A lone tyrosine, on a helix near the N-terminus, marks the site considered here on a Fur family transcriptional regulator from Bacteroidales. The binder is a nanobody, numbered sequentially along its chain. All structures and outcomes are computer predictions, not measurements.

Target: MDMDAYLDILKQREIRPTAIRLLILKAMMRFERAFSLLDLENELDTVDKSTASRTINLFLDHHLIHCIDDGSGSLKYSVCGNDCNCSVSELHAHFYCLK

Starting nanobody: QVQLQESGGGLVQAGGSLRLSCAASGNNVKFIAMGWYRQAPGKERELVASINLGGGTKYADSVKGRFTISRDNAKNTVYLQMNSLKPEDTAVYYCAAISVSSFPFTRLGEKTADYWGQGTQVTVSS

Modelled complex:
């Protein structure tokens, strides 16, 4: 089951798994590149903005995702290890995620 | 013990199609990425296609538009549909995977895979 793999990822980052956290992580991992809060909200029909935002902050604090500056002027995020093609940013992102 | 087993290789004429399969067996391991490498005689092994847990895919430039990777998450099985085959596609194709335990190292291509199959020969005749 693909949910079992998401469960293991949350546990490895010391995040208590909940149904909502698993759903949000699964949605985040569908993005091929950096995503915004709005991108995440649009992917998730049943999760309100405050829940998505709190979960982003939780995942940031536990090094499951990291911030990306893509030059667009809005905050972007990426699941650690799923970054595309930013070699200098990727180096800093990998160090952050390994902590 | 985890094993990756490829199947579906063989001899095919140029312009033809093959579908490779890779099934994982053994201990109850979960994968965060699976994919295919190939190695032609006298060449370095190269990443052909990969698919991650979230469904994100990556392809070598030489196979884009012709090959499609897909994954059956319930069975830890990955497939490579190879269309419009060319003689330069002739190689041994290897299945590879990264375990969930290797998170956050989740990408084939820039990180050594945790598991490898024994390889299956694909030969494309003119």
């Amino acid at each position: 089951m693909d949910m079992d793999a998401y469960l293991d990822i949350l546990k490895q980052r010391e995040i208590r798994p909940t149904a909502i956290r698993l759903l949000i992580l699964k949605a985040m991992m569908r993005f091929e590149r950096a995503f915004s809060l709005l991108d995440l909200e649009n992917e998730l029909d049943t999760v309100d903005k405050s829940t998505a935002s709190r979960t982003i902050n939780l995942f940031l604090d536990h090094h499951l995702i990291h911030c990306i500056d893509d030059g667009s002027g809005s905050l972007k995020y990426s699941v650690c290890g799923n970054d595309c093609n930013c070699s200098v940013s990727e180096l800093h992102a990998h160090f952050y995620c390994l902590k | 013990q985890v094993q990756l087993q490829e199947s579906g290789g063989g001899l095919v004429q140029a312009g033809g199609s093959l579908r490779l399969s890779c099934a994982a067996s053994g201990n109850n391991v979960k994968f965060i990425a699976m994919g295919w490498y190939r190695q032609a005689p006298g060449k370095e092994r190269e990443l052909v296609a990969s698919i991650n847990l979230g469904g994100g895919t990556k392809y070598a430039d030489s196979v884009k538009g012709r090959f499609t990777i897909s994954r059956d998450n319930a069975k830890n099985t990955v497939y490579l549909q190879m269309n419009s085959l060319k003689p330069e596609d002739t190689a041994v194709y290897y299945c590879a995977a990264i375990s969930v335990s290797s998170f956050p190292f989740t990408r084939l291509g820039e990180k050594t895979a945790d598991y490898w199959g024994q390889g299956t020969q694909v030969t494309v005749s003119s």

At the outset, the nanobody's Lys30 in CDR1 pairs with target Asp8, and Leu53 in CDR2 lies against target Ala5, Tyr6 and Met29. CDR3 supplies nonpolar contacts through Phe103, Pro104 and Phe105, and hydrogen bonds through Thr106 and Arg107. Every replacement is made in the parent, meaning the best nanobody so far.

Carrying methionine in place of Phe103 and leucine in place of Phe105, the binder is predicted to bind less well than the parent. The Phe103 ring had touched target Ile9, Gln12, Arg13, Leu64 and Val79, and Phe105 had met Leu98. The variant finds no reliable pose. Aliphatic chains may fill these spaces poorly, though neither replacement can be blamed individually.

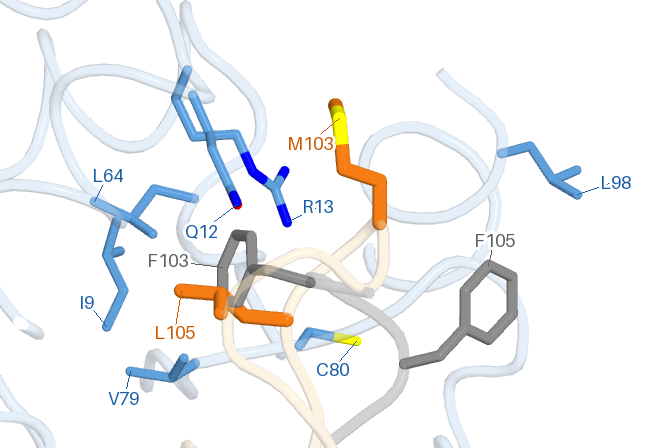
Methionine for Phe103 and leucine for Phe105 near target Ile9, Leu64 and Leu98, with old side chains gray, new ones orange and target residues blue. These views use one predicted model apiece and draw its polar contacts as dashes; some don't hold up in repeat predictions, and the text doesn't count them.

The variant with arginine in place of Thr106 is predicted to bind worse than the parent. Threonine hydrogen-bonds to the backbone of target Gly81, whereas the arginine variant cannot be placed with confidence.

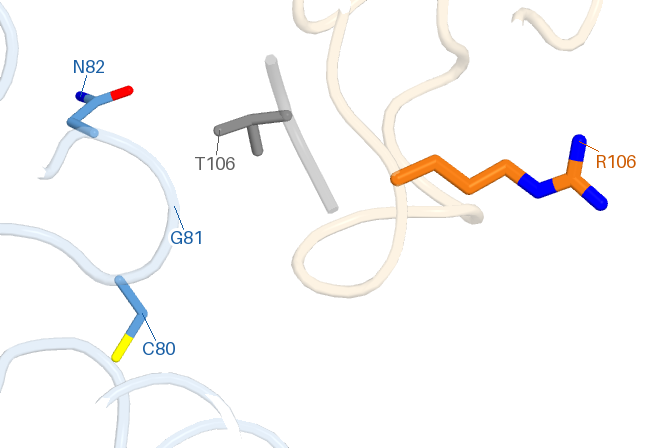
Arginine for Thr106, overlaid on the parent's pose beside target Cys80, Gly81 and Asn82.

With valine in place of Gly56 in CDR2, predicted binding goes up sharply. Glycine only grazes target Glu32, while valine rests against it, probably filling vacant space with a compact nonpolar group. This variant becomes the parent.

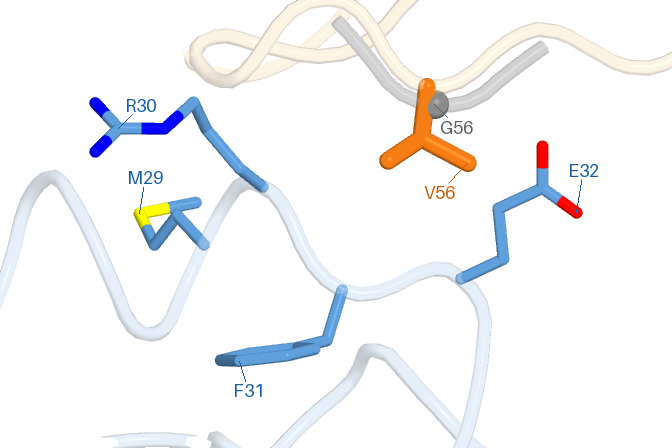
Valine for Gly56 beside target Met29 to Glu32.

Relative to this new parent, arginine in place of Thr106 is expected to bind worse. The hydrogen bond to target Gly81 dwindles to a glancing contact. Binder Asn52 gains a bond to target Asn82, but CDR3 loses contacts with target Gln12, Asn82 and Cys97, suggesting that the long side chain unsettles the loop.

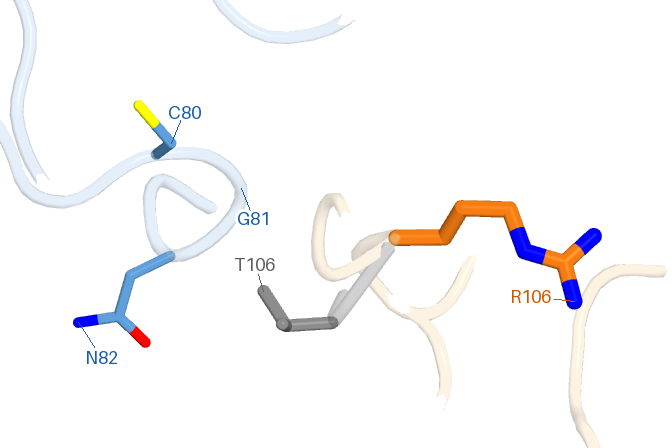
Arginine for Thr106 near target Gly81 and Asn82.

Introduced into the parent, proline in place of Val56 leaves modelled binding about the same. Similarly compact, it also lies against target Glu32. Binder Thr106 gains packing on target Gly81, while Leu53 loses a backbone hydrogen bond to target Tyr6. Valine stays.

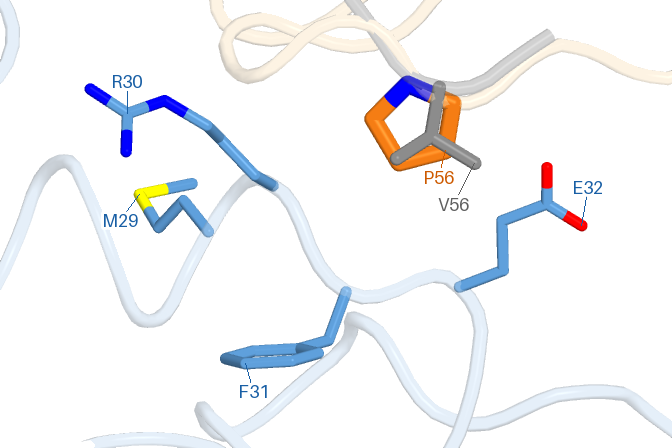
Proline for Val56 beside target Phe31 and Glu32.

Bearing phenylalanine in place of Val56, the binder is impaired in predicted binding. The ring still meets target Glu32, and hydrogen bonds appear elsewhere, but CDR3 gives up contacts with target Gln12, Cys80 and Cys97. A bulky group here may shift the whole nanobody.

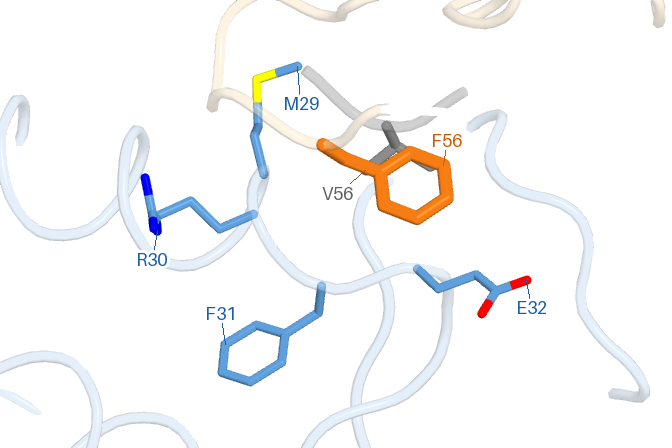
Phenylalanine for Val56 beside target Met29 to Glu32.

The prediction has arginine in place of Asn52, in CDR2, binding better than the parent. Asparagine scarcely reaches target Met29 and Asn82. Arginine hydrogen-bonds to the backbones of Met29, Phe31 and Glu32, and both bonds to and packs against Asn82. Its length and several hydrogen-bond donors seem to suit these exposed backbone groups, outweighing lost contacts from binder Ile32 and Leu53. The replacement is carried forward.

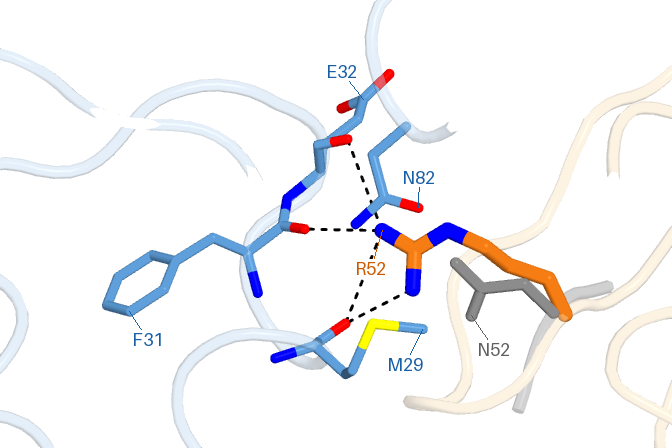
Arginine for Asn52 among target Met29, Phe31, Glu32 and Asn82.

With arginine in place of Lys30 and glutamate in place of Met34, both in CDR1, computed binding rises. Lysine had touched target Asp4, Ala5 and Asp8, forming a salt bridge with Asp8. Arginine concentrates on Asp4 and forms its salt bridge there. Neither residue at position 34 steadily touches the target, but the credit cannot be divided, and both replacements enter the parent.

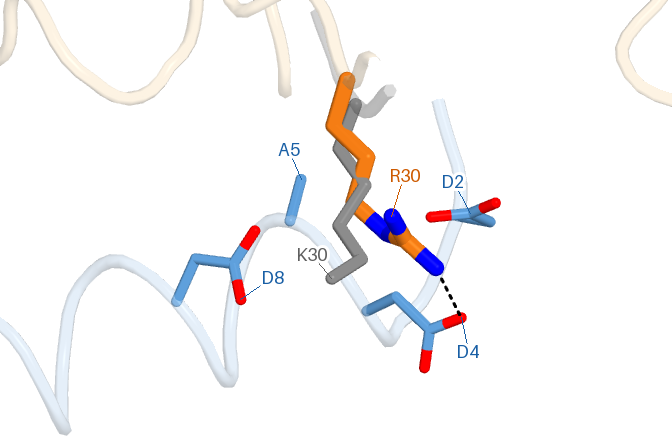
Arginine for Lys30 near target Asp4, Ala5 and Asp8.

Compared with the parent, isoleucine in place of Phe105 together with arginine in place of Thr106 is expected to bind worse. Position 105 moves from target Leu98 to Ile9, position 106 loses its bond to target Gly81, and binder Phe103 leaves target Ile9 and Leu64. The loop appears to rearrange, and the isoleucine's share in this is unknown.

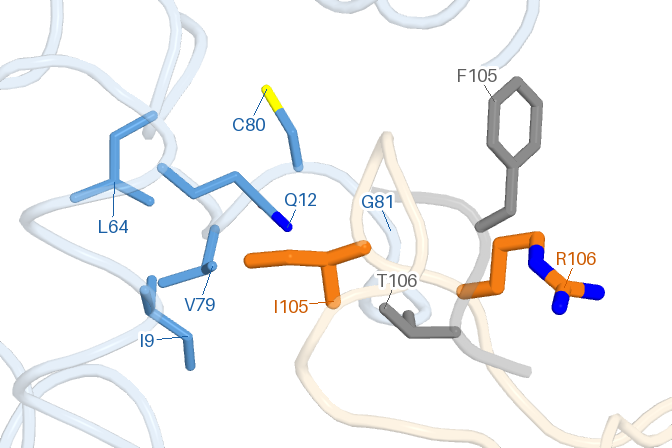
Isoleucine for Phe105 and arginine for Thr106 near target Ile9, Leu64 and Gly81, with the parent overlaid on the variant's pose.

Placed alone in this parent, arginine in place of Thr106 weakens predicted binding. It makes no lasting target contact, and binder Phe103 loses its hold on target Gln12. Across three parents, then, arginine seems unable to substitute for threonine's short polar link to the target.

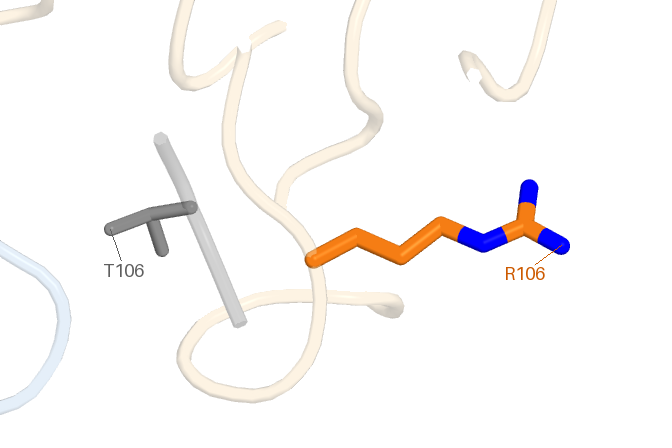
Arginine for Thr106, with the parent overlaid on the variant's pose and no target residue near enough to draw.

Carrying glutamine in place of Ile51 in CDR2, the binder is poorer in modelled binding. Neither residue steadily touches the target, and the neighboring interface only gains contacts, so contacts do not explain the result. Isoleucine here commonly packs into a nanobody's core, which a polar group might disturb.

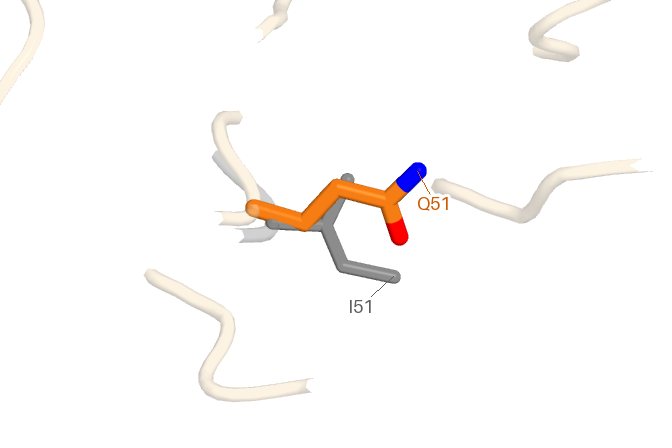
Glutamine for Ile51, with no target residue near enough to draw.

According to the prediction, methionine in place of Leu53 with leucine in place of Val56 binds far worse than the parent. Methionine keeps target Ala5, Tyr6 and Met29 and adds Met1 and Ile9, while leucine still meets Glu32. Yet binder Arg52 loses its bond to the backbone of target Met29. The longer side chains may jointly displace CDR2, so a wider footprint need not mean a better fit.

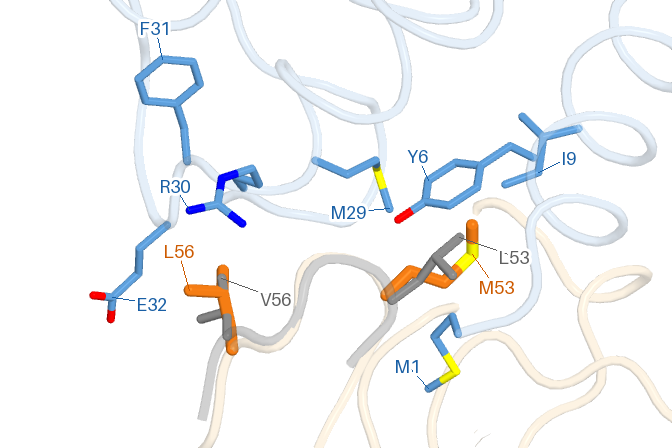
Methionine for Leu53 and leucine for Val56 near target Tyr6, Met29 and Glu32.

With glutamine in place of Gly54 and arginine in place of Pro104, predicted binding falls steeply. Glycine had made a backbone hydrogen bond to target Tyr6, and proline had nestled against target Cys80, Cys97 and Leu98. No dependable pose remains. Crowding at the tyrosine or a charge on the nonpolar patch could each be responsible.

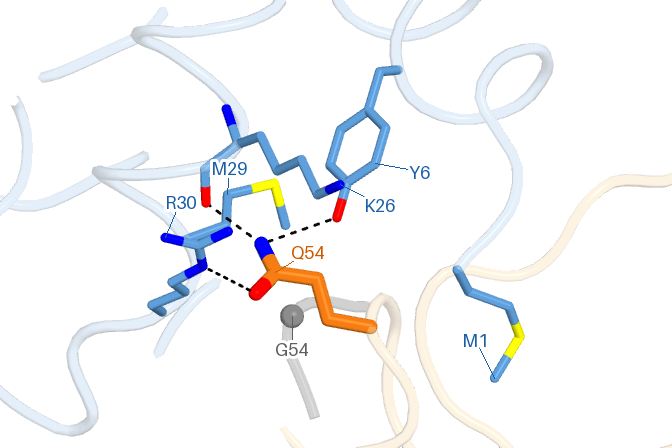
Glutamine for Gly54 near target Met1, Tyr6 and Met29.

Relative to the parent, tyrosine in place of Arg52 is predicted to bind far worse. Arginine had bonded to the backbones of target Met29 and Phe31 and lain against Asn82, and without it the model settles on no convincing arrangement. A rigid ring with one hydroxyl presumably cannot reproduce that network.

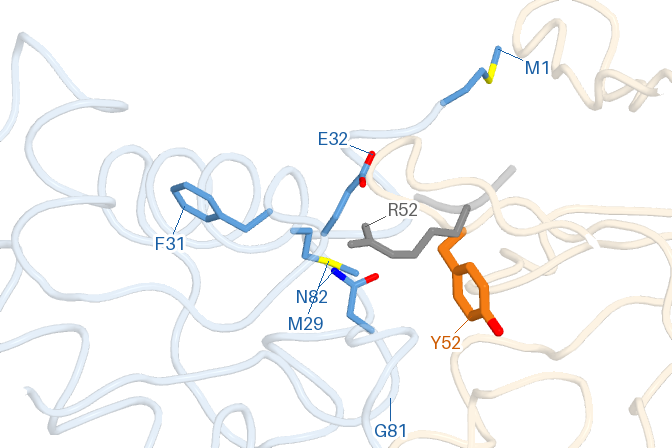
Tyrosine for Arg52 among target Met29, Phe31, Glu32 and Asn82.

Swapped into the parent, lysine in place of Arg30 and valine in place of Ser101 greatly impair computed binding. Lysine touches target Asp4 and Ala5 but forms no salt bridge. Valine, like serine, only brushes target Gln12, yet nearby CDR3 residues lose packing against target Ile9, Gln12 and Arg13. Either replacement, or both, may account for the drop.

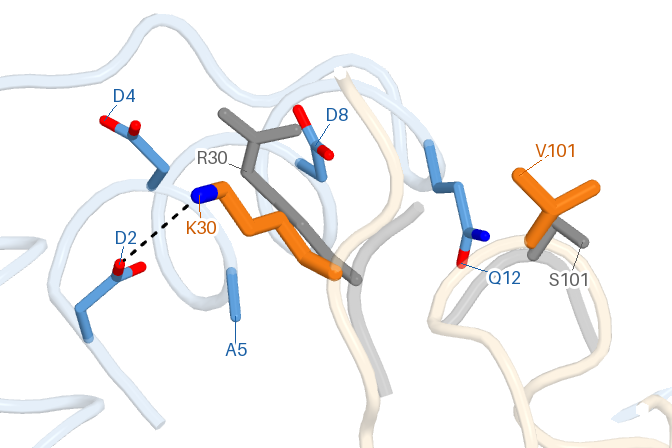
Lysine for Arg30 and valine for Ser101 near target Asp4, Ala5 and Gln12.

With proline in place of Val29 in CDR1, the binder is essentially unchanged in predicted binding. Valine has no regular target partner and proline merely skims target Met1, consistent with a peripheral position. The parent stands.

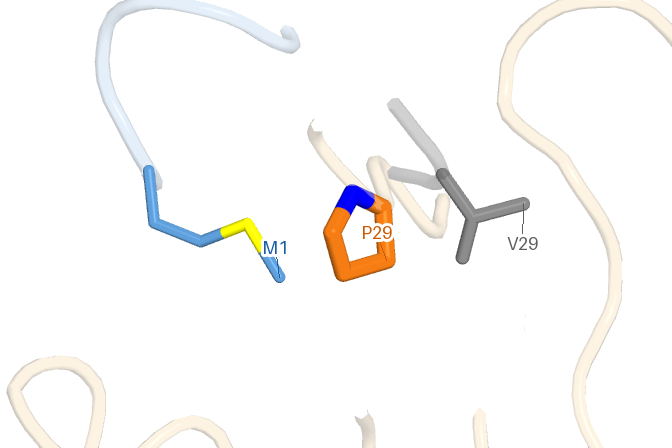
Proline for Val29 near target Met1.

The variant with glycine in place of Ala33, also in CDR1, is predicted to bind worse than the parent. Neither residue holds a target contact, but binder Phe103 slips from target Ile9, Gln12 and Arg13 toward Gly81. The alanine methyl may help support the binding loops from behind.

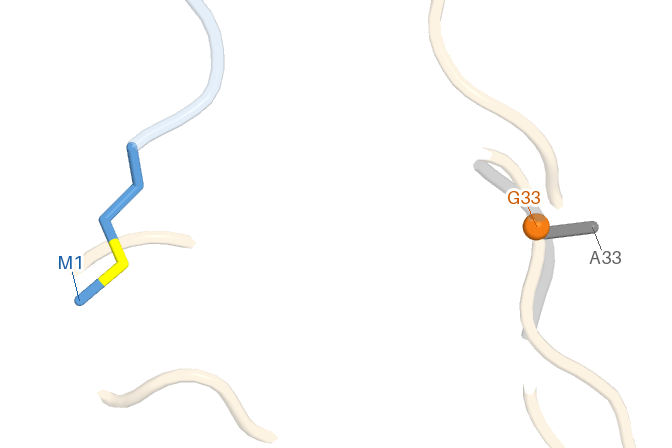
Glycine for Ala33, shown with target Met1.

With histidine in place of Arg107 in CDR3, expected binding goes down. In this parent, arginine bonds to the backbone of target Asn82 and forms a salt bridge with Glu90. Histidine, shorter and mostly uncharged, keeps neither, and binder Arg52 and Phe103 also lose contacts.

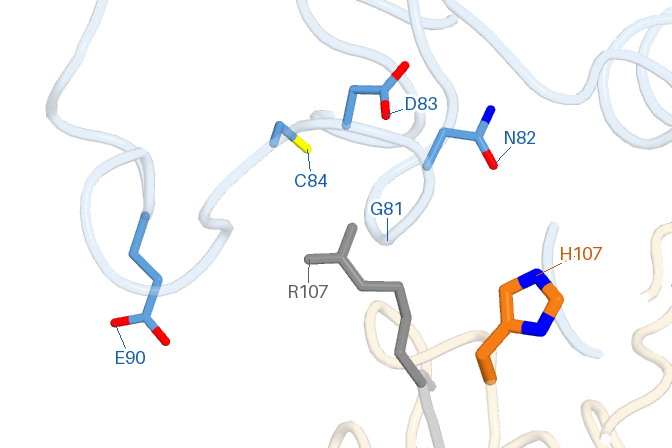
Histidine for Arg107 near target Asn82, Asp83 and Glu90.

Against the parent, asparagine in place of Thr106 is expected to bind about the same. It trades the backbone bond to target Gly81 for packing there and a hydrogen bond to Asn82, while binder Phe105 picks up target His94. A short polar residue apparently has more than one way to serve here. Threonine is retained.

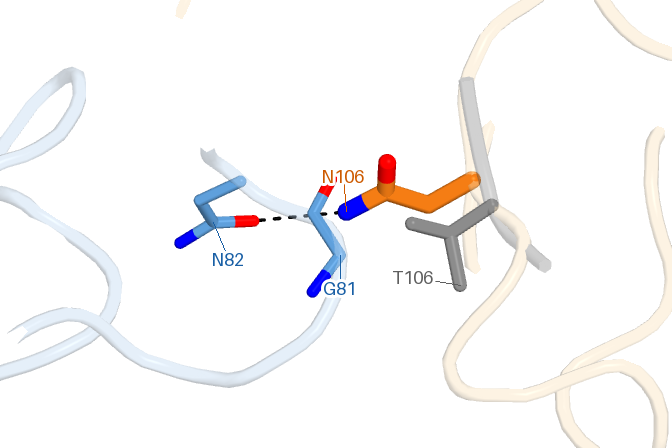
Asparagine for Thr106 beside target Gly81 and Asn82.

The best design overall carries arginine in place of Lys30, glutamate in place of Met34, arginine in place of Asn52 and valine in place of Gly56. It is predicted to bind far better than the starting nanobody, with a confidently modelled interface.

Final nanobody: QVQLQESGGGLVQAGGSLRLSCAASGNNVRFIAEGWYRQAPGKERELVASIRLGGVTKYADSVKGRFTISRDNAKNTVYLQMNSLKPEDTAVYYCAAISVSSFPFTRLGEKTADYWGQGTQVTVSS

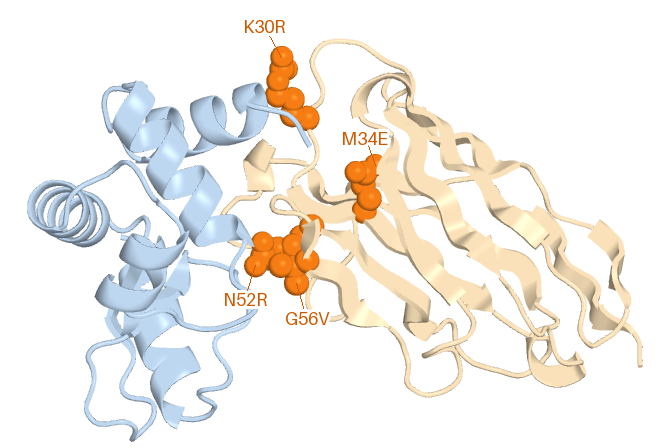
The final complex, with the target pale blue, the binder pale orange and the side chains that differ from the start as orange spheres.

For this target, the predictions favor nonpolar contacts bordered by long, positively charged side chains. In CDR2, they favor arginine at 52 for the target backbone at Met29 and Phe31, and a compact valine or proline at 56 against target Glu32. The best design keeps Leu53 and Gly54 at target Tyr6, and Phe103, Pro104 and Phe105 across the surface formed by target Ile9, Leu64, Val79, Cys80, Cys97 and Leu98, although these binder residues were replaced only in paired changes. Around the edge, binder Arg30, Lys58 and Arg107 meet target Asp4, Asp83 and Glu90 respectively, and position 106 suits a short polar residue, threonine or asparagine.

The predictions disfavor tyrosine at 52, phenylalanine at 56, arginine at 106 and histidine at 107. They also argue for leaving binder Ala33 and Ile51 intact, even though neither steadily touches the target.